The target was glycine cleavage system protein H from an unclassified Chloroflexota bacterium.

Target sequence: MFKVKQGCWYSQAGMWVQLEDGLARAGVTDFAQQTSGDVAFVALPRPGSTIRQGASLGEIETVKVTFDVTSPVSGGVREVNPALEDSPELVNQDPYGAGWLVLVELSDWETDRANLLTAEQYLDVMRAQAEEEAKNR

Starting nanobody binder, numbered sequentially along the chain: QVQLVESGGGLVRTGGSLRLSCAASGSVSRFNLRKWYRQAPGLQREWIATILIKNTATYASSVEGRFTGSRENEETVYLYLNNLEPEDTAVYYCEVFPGFFFRSYWGQGTQVTVSS

Predicted structure:
Amino acid sequence: MFKVKQGCWYSQAGMWVQLEDGLARAGVTDFAQQTSGDVAFVALPRPGSTIRQGASLGEIETVKVTFDVTSPVSGGVREVNPALEDSPELVNQDPYGAGWLVLVELSDWETDRANLLTAEQYLDVMRAQAEEEAKNR
Amino acid sequence: QVQLVESGGGLVRTGGSLRLSCAASGSVSRFNLRKWYRQAPGLQREWIATILIKNTATYASSVEGRFTGSRENEETVYLYLNNLEPEDTAVYYCEVFPGFFFRSYWGQGTQVTVSS
Repeated sequence: MFKVKQGCWYSQAGMWVQLEDGLARAGVTDFAQQTSGDVAFVALPRPGSTIRQGASLGEIETVKVTFDVTSPVSGGVREVNPALEDSPELVNQDPYGAGWLVLVELSDWETDRANLLTAEQYLDVMRAQAEEEAKNR
Repeated sequence: QVQLVESGGGLVRTGGSLRLSCAASGSVSRFNLRKWYRQAPGLQREWIATILIKNTATYASSVEGRFTGSRENEETVYLYLNNLEPEDTAVYYCEVFPGFFFRSYWGQGTQVTVSS
């Protein structure tokens, strides 16, 4: 049911991380966006700013609520997805592709990686959370 | 249902130290993120630390170098408050953060008061 992109690392907060030649691209997982509802607005950091693993990198506003985005990595923001200003629904429609959030120049990937999940571990988290949600309806 | 209990607050003099505890019970993921916040009277709640799934932590600049977070296990984390100043007076809250689209769980808070 839920898609997981191979070759990525995952945060428990529901973000994916893909390495790109010393940079990392990050976005929201398919599982996380399926539970969020329609994304209406995304507040992202300015290019050139610094983000730190575990601290906020921005906010996502759905039609119901605003959520804080916990950064999956540490580094300098190289780019943010310019398409999300006009088309925030891309986060829902193509979370692993056109719906990406940030491109980061990593400052300490070894520490970041130690605190991220493999795809297999993330699948286990998704299955457990889906089962809990079904029990609680 | 996750339940959280913060403890270890109290009254200390300027320059003093405290250890805060946050104990979670119930269905807590072994990969949970644990965050610390504080709220001083009349101010907005301020994020101060995130304790990651390994025993590492990230801090707000206002407390970096003075506060240290650590994880004992999947249920319990600590926040060591050192070199306290009156400006650190606040209620300190712990949050279990399962994911930014899922509701977080919070404790009732523990009061820290720093006297001159």

The structures and outcomes below were computed rather than measured, and remain plausible but untested predictions.

The first trial changed T to L at position 56, in the binder's CDR2, where the threonine hydrogen-bonded to target N115. Predicted binding was sharply reduced. Leucine lay against N115 but had no hydroxyl to offer it, and the backbone of binder I53 also lost its bond to that residue. The target's amide probably needed polar partners.

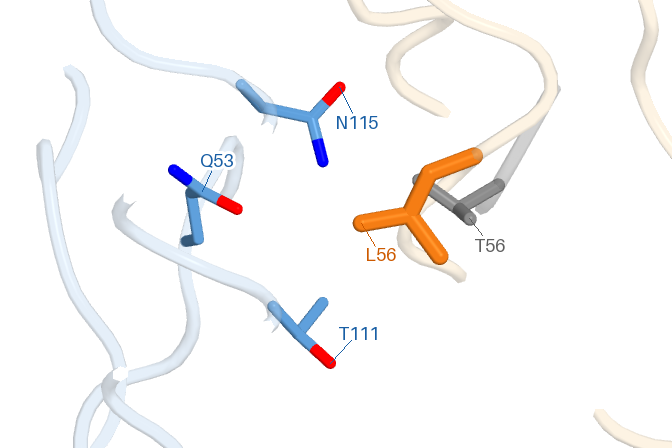
T to L at position 56 near target Q53, T111 and N115, with the old side chain gray, the new one orange and target residues blue. Throughout, dashed lines are the polar contacts of just the one model drawn; some don't hold up in repeat predictions, and the text doesn't count them.

Trial 2 combined S to Y at position 29 (CDR1) with I to Q at position 53 (CDR2). The serine had hydrogen-bonded to target Q12, while the isoleucine met target N115 through packing and a backbone hydrogen bond. The pair was predicted to diminish binding. The new Y29 only grazed target Q129, and the glutamine only grazed target Q12. The lost bonds may explain the decline, though neither substitution was tested alone.

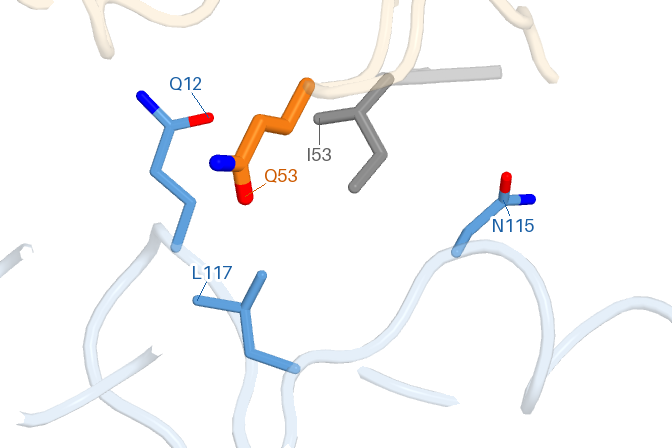
I to Q at position 53, with target Q12, N115 and L117.

Trial 3 substituted T to V at position 58, a CDR2 residue that touched target R52 and hydrogen-bonded to the backbone of target Q53. This design was predicted to bind much more weakly. Valine kept the R52 contact but could not form the bond. Since the two side chains are nearly the same shape, the hydroxyl was probably what mattered.

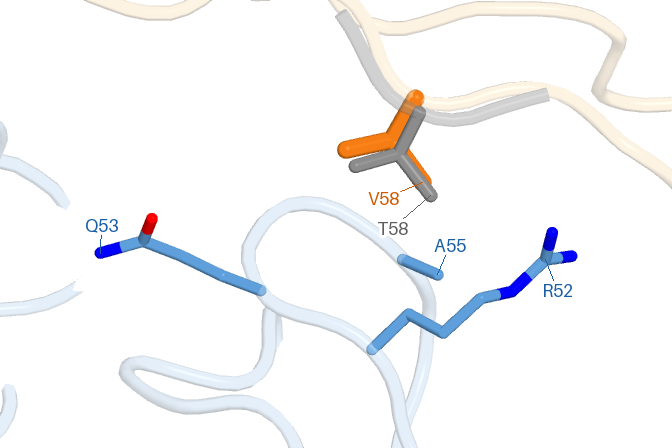
T to V at position 58, with target R52, Q53 and A55.

In trial 4 the substitution was F to Y at position 31, whose CDR1 ring rested on target L117 and V125. Predicted binding was essentially unchanged. Tyrosine kept V125, left L117 and made a backbone hydrogen bond to target Q12, apparently an even exchange. The starting design remained the baseline.

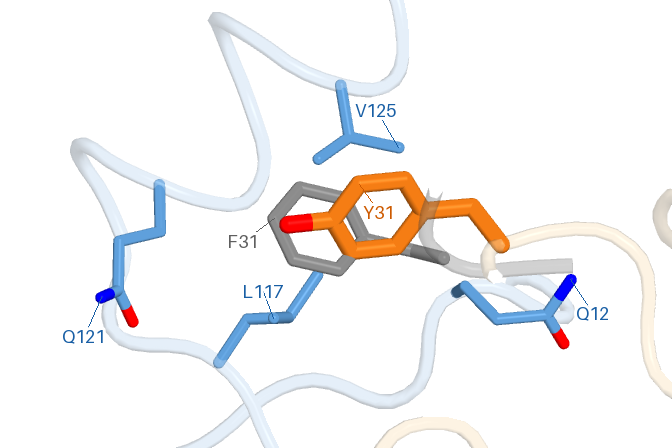
F to Y at position 31, with target Q12, L117, Q121 and V125.

Trial 5 made G to W at position 99, in CDR3, where glycine had only brushed target Q12 and A13. The design ranked about level with the baseline and was not kept. The binder settled differently, with tryptophan against target A13, G14, F31 and A32, while the binder's own F31 left target L117 for A128 and Q129. The rearrangement may have offset the added packing.

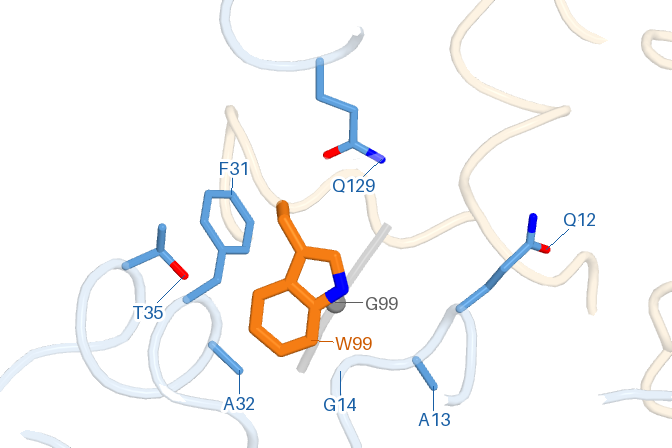
G to W at position 99, with the old binder overlaid on the new pose, near target A13, G14, F31 and A32.

Trial 6 changed L to F at position 52, in CDR2, where leucine lay against target Q53 and N115. The substitution was predicted to stabilize the complex, and it entered the baseline. Phenylalanine touched the same residues, and its flat ring plausibly covered their amides better. Elsewhere, binder K35 gained a salt bridge to target D68, binder I53 lost its backbone bond to target N115, and CDR3 took up different contacts.

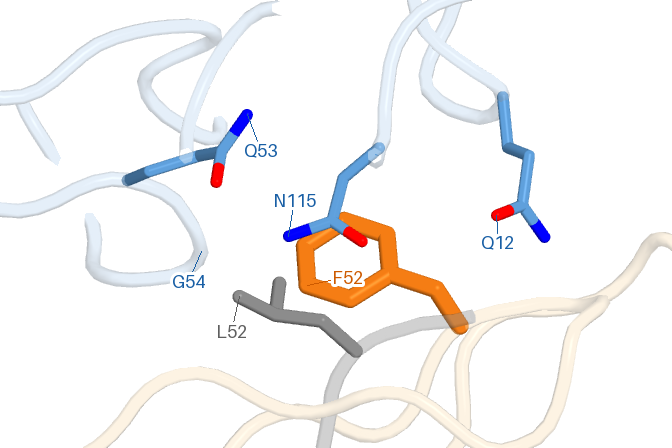
L to F at position 52, with target Q12, Q53, G54 and N115.

Trial 7 tested F to W at position 101, a CDR3 residue that now contacted target F31, T35, Q129 and E133. Predicted binding stayed about the same, and so did the baseline. The larger ring reached target A13, G14 and A32 but left E133, and the salt bridge from binder K35 disappeared. Extra bulk seemed tolerated here without being useful.

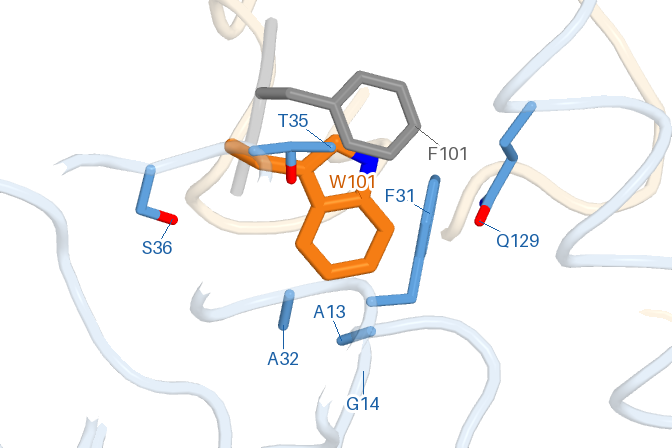
F to W at position 101, with target A13, G14, F31, A32, T35 and Q129.

Next, trial 8 made T to Q at position 50, in CDR2. The threonine sat against target G54 and hydrogen-bonded to its backbone. The variant was predicted to bind more weakly. Glutamine still touched G54 but made no bond, and binder K35 and F97 both lost their contacts with target D68. Although polar, the longer side chain probably placed its donor poorly for so close a partner.

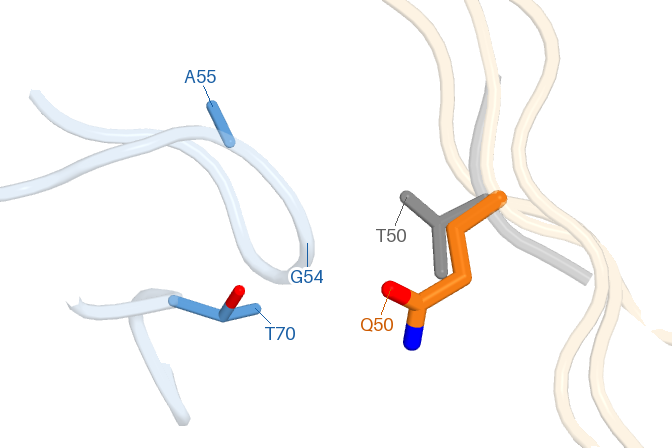
T to Q at position 50, with target G54, A55 and T70.

Trial 9 paired F to L at position 52 with P to L at position 98, in CDR3. The phenylalanine had covered target Q53 and N115, and the proline's backbone had hydrogen-bonded to target Q129. Together they were predicted to destabilize the complex severely. L52 kept the same partners, but L98 hardly reached Q129, and binder W47 lost its hold on target R52 and G54. Undoing trial 6 likely explained part of the drop, and removing a proline that stiffened the loop may have added to it.

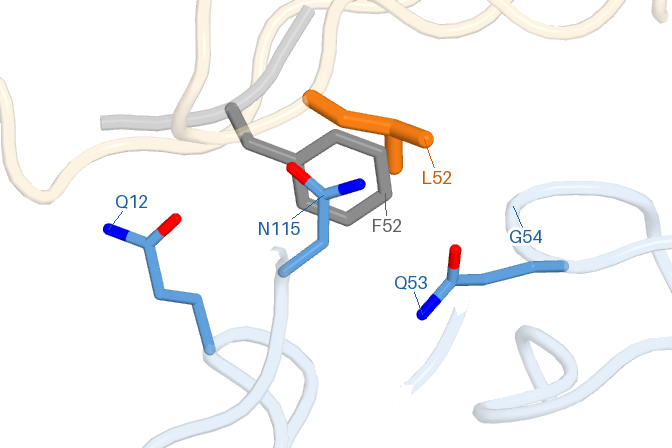
F to L at position 52, with target Q12, Q53, G54 and N115.

Trial 10 changed F to Y at position 52, the ring lying over target Q53 and N115. There was no appreciable change in predicted binding, so phenylalanine stayed. Tyrosine preserved both contacts and added a hydrogen bond to the backbone of target G54, while the salt bridge from binder K35 was lost. The aromatic ring appeared to be the useful feature.

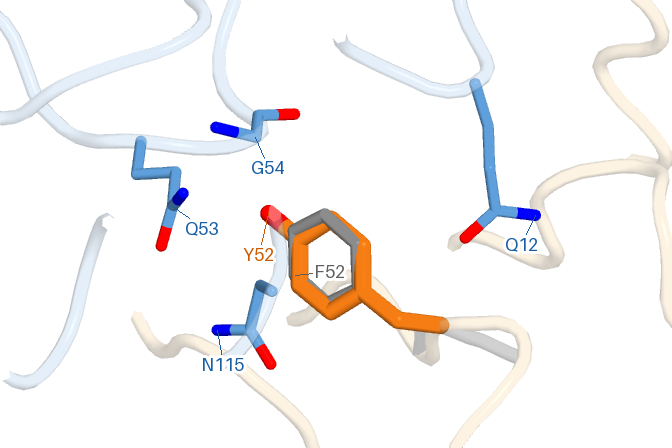
F to Y at position 52, with target Q12, Q53, G54 and N115.

In trial 11 the substitution was F to G at position 100, where the CDR3 phenylalanine nestled among target V28, A32, F67 and V69. It was predicted to boost binding and was carried forward. Glycine itself made only faint contact with target Q12, A13 and Q129, but binder F101 reached target A13 and the backbone of binder N32 bonded to target Q12. Losing hydrophobic contacts would ordinarily hurt, so the gain may have come from freeing the loop to fit differently.

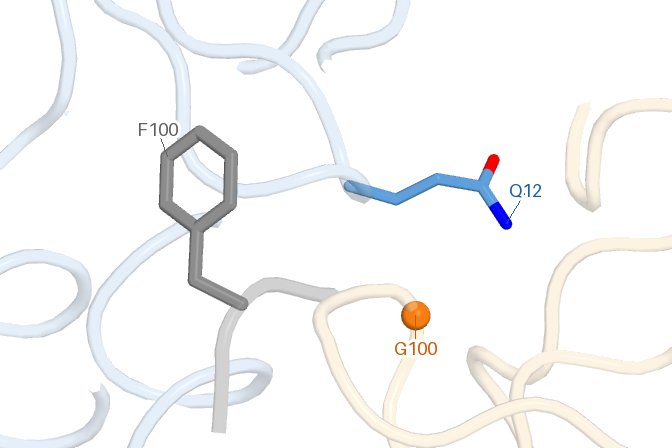
F to G at position 100, with the old binder overlaid on the new pose, beside target Q12.

Trial 12 combined I to Y at position 53 with F to T at position 101. The isoleucine had touched target Q12 and bonded to it through the backbone, and the phenylalanine had lain on target A13, G14 and A32. This design was predicted to bind more tightly and became the baseline. Y53 spanned target Q12 and L117, while T101 fitted against target F31, A32 and T35. Binder F31 also gained contact with target L117 and Q121. Fuller coverage around L117 may have helped, but the credit could not be divided between the substitutions.

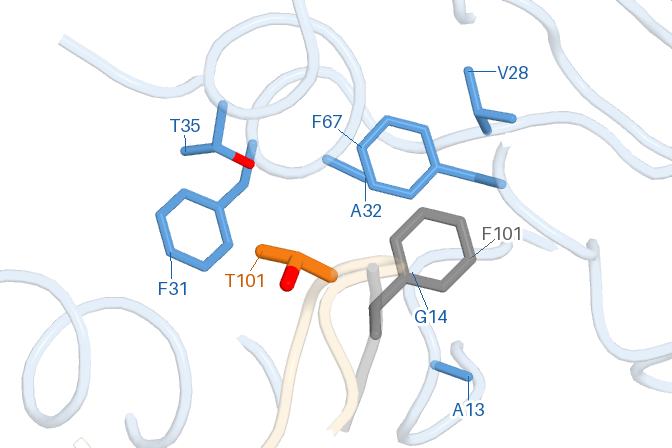
F to T at position 101, with target A13, G14, F31, A32 and T35.

Trial 13 made two CDR3 substitutions, F to Q at position 97 and F to L at position 102. F97 had touched target A13, and F102 had occupied a largely hydrophobic patch of target V28, A32, S36, I60 and F67. The pair left predicted binding much as it was and was not adopted. Q97 kept A13 and added a hydrogen bond to target T70, whereas L102 retained only V28, A32 and F67. A polar gain may have balanced the reduced packing.

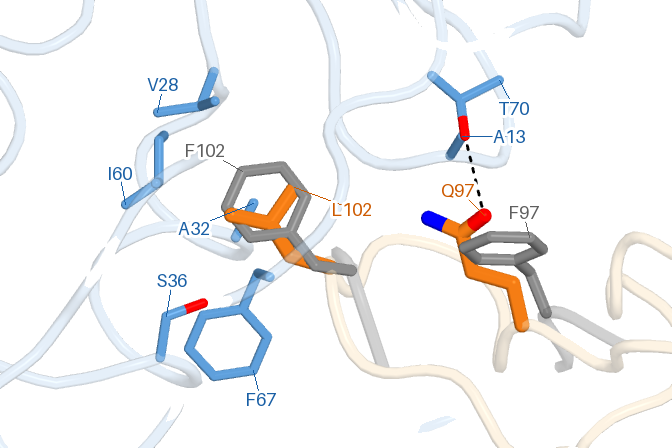
F to L at position 102 and F to Q at position 97, with target A13, V28, A32, I60, F67 and T70.

Trial 14 tested G to L at position 100. In this baseline the glycine's backbone hydrogen-bonded to the backbone of target Q12 and to target Y122. The design ranked far worse. Leucine lost both bonds and lay against target F31 and Q129 instead, while binder T101 lost target F31 and binder F102 lost target I60. A side chain here probably pushed the loop out of its close fit.

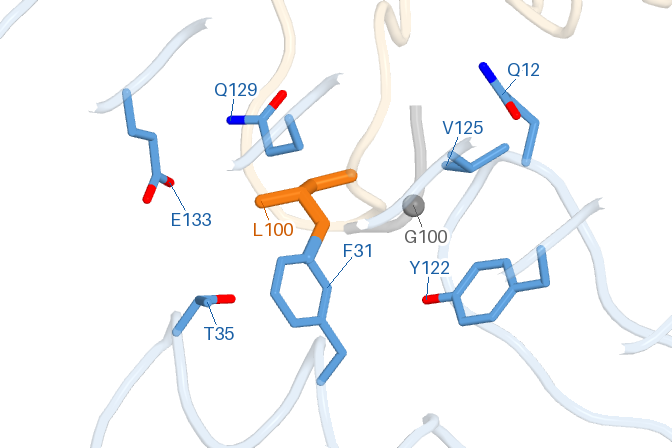
G to L at position 100, with target Q12, F31, Y122 and Q129.

Trial 15 changed two CDR1 residues, F to N at position 31 and L to G at position 33. The phenylalanine had covered target L117, Q121 and V125, and the leucine had leaned on target Q12. Predicted binding was greatly reduced. N31 kept V125 and made a backbone bond to Q12, but G33 scarcely touched Q12, and binder S27 lost its bond to target E132. Shrinking both side chains likely removed too much packing, although their separate effects were unknown.

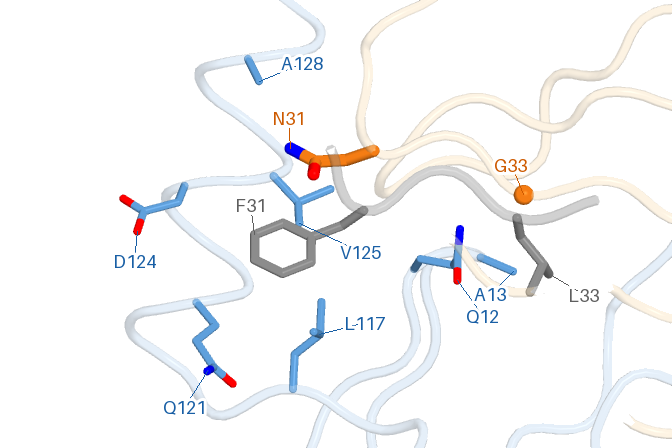
F to N at position 31 and L to G at position 33, with target Q12, L117, Q121 and V125.

Trial 16 made G to H at position 100, replacing the glycine whose backbone bonded to target Q12 and Y122. This was predicted to diminish binding. Histidine kept the Y122 bond, traded the Q12 backbone bond for one to target G14, and pressed against target Q12, Y122 and V125. Those contacts did not obviously explain the decline, but phenylalanine, leucine and histidine had all fared worse than glycine, suggesting a need for room or backbone flexibility.

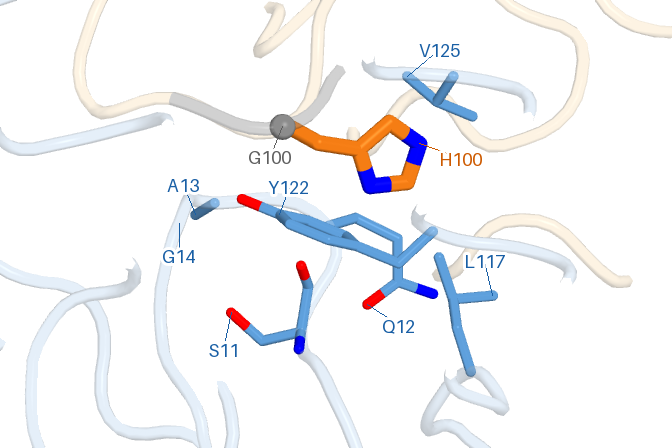
G to H at position 100, with target Q12, G14, Y122 and V125.

Trial 17 combined T to I at position 101 with F to W at position 102. The threonine had contacted target F31, A32 and T35, and the phenylalanine target V28, A32, S36, I60 and F67. The pair was predicted to destabilize the complex. I101 touched target F31 and Q129, while W102 left V28 and I60, reached target V65 and bonded to the backbone of T35. Tryptophan may have been too large to sit as deeply, though isoleucine could also have contributed.

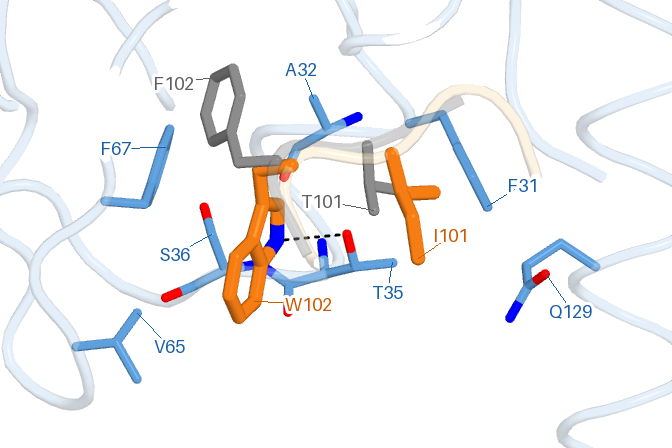
F to W at position 102 and T to I at position 101, with target F31, A32, T35, V65, F67 and Q129.

Trial 18 paired F to H at position 31 with T to N at position 101. The phenylalanine had rested on target L117, Q121 and V125, and the threonine on target F31, A32 and T35. Predicted binding was about unchanged, and the baseline stood. H31 held on to L117 and V125, while N101 stayed against target F31 and A32 and hydrogen-bonded to target T35 and E133. The new bonds may have compensated for a smaller, more polar ring.

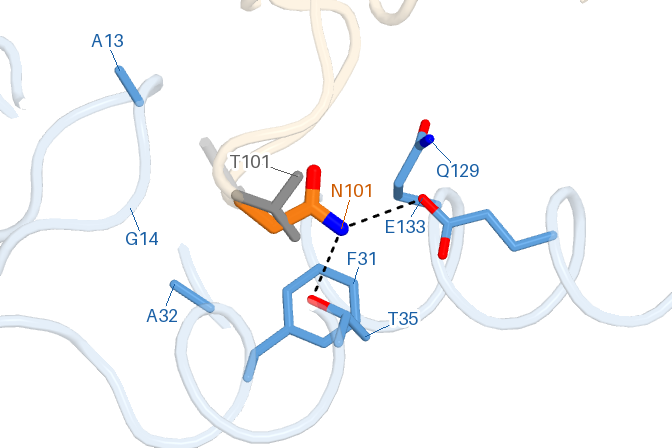
T to N at position 101, with target F31, A32, T35 and E133.

The best design was the baseline from trial 12, carrying L to F at position 52, I to Y at position 53, F to G at position 100 and F to T at position 101. It ranked far better than the start, and its interface was modelled with confidence.

Final sequence: QVQLVESGGGLVRTGGSLRLSCAASGSVSRFNLRKWYRQAPGLQREWIATIFYKNTATYASSVEGRFTGSRENEETVYLYLNNLEPEDTAVYYCEVFPGGTFRSYWGQGTQVTVSS

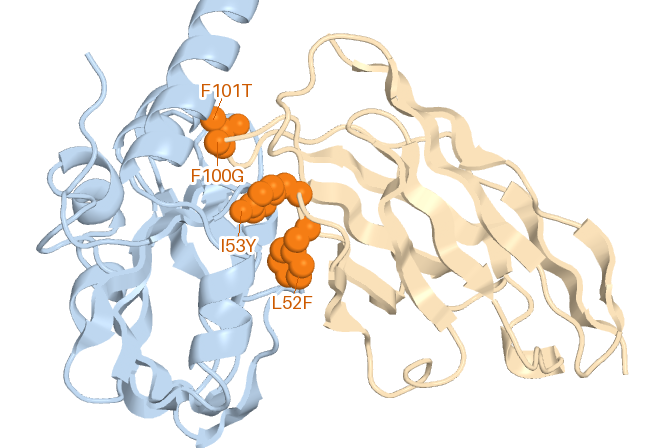
The whole final complex, with the target pale blue, the binder pale orange and side chains that differ from the start as orange spheres.

Against this target, the predictions favored short hydroxyl side chains at binder positions 50, 56 and 58, where threonines bonded to the G54 backbone, the N115 side chain and the Q53 backbone of the target, respectively. They favored an aromatic ring at binder position 52, over target Q53 and N115. Binder Y53, beside target Q12 and L117, and binder T101, beside target F31, A32 and T35, were supported as a pair, though position 101 tolerated varied side chains.

Glycine was preferred at binder position 100, with its backbone bonded to target Q12 and Y122. Binder position 102 suited a hydrophobic side chain of phenylalanine or leucine size against target V28, A32 and F67, and binder position 31 accepted several rings over target V125. Binder K35 and E64 formed salt bridges to target D68 and R52, but neither was varied.

The predictions argued against replacing the CDR2 threonines with nonpolar or longer residues, and against bulk at position 100. On the less certain evidence of paired substitutions, they also disfavored removing binder P98, shrinking positions 31 and 33 together, and enlarging positions 101 and 102 together.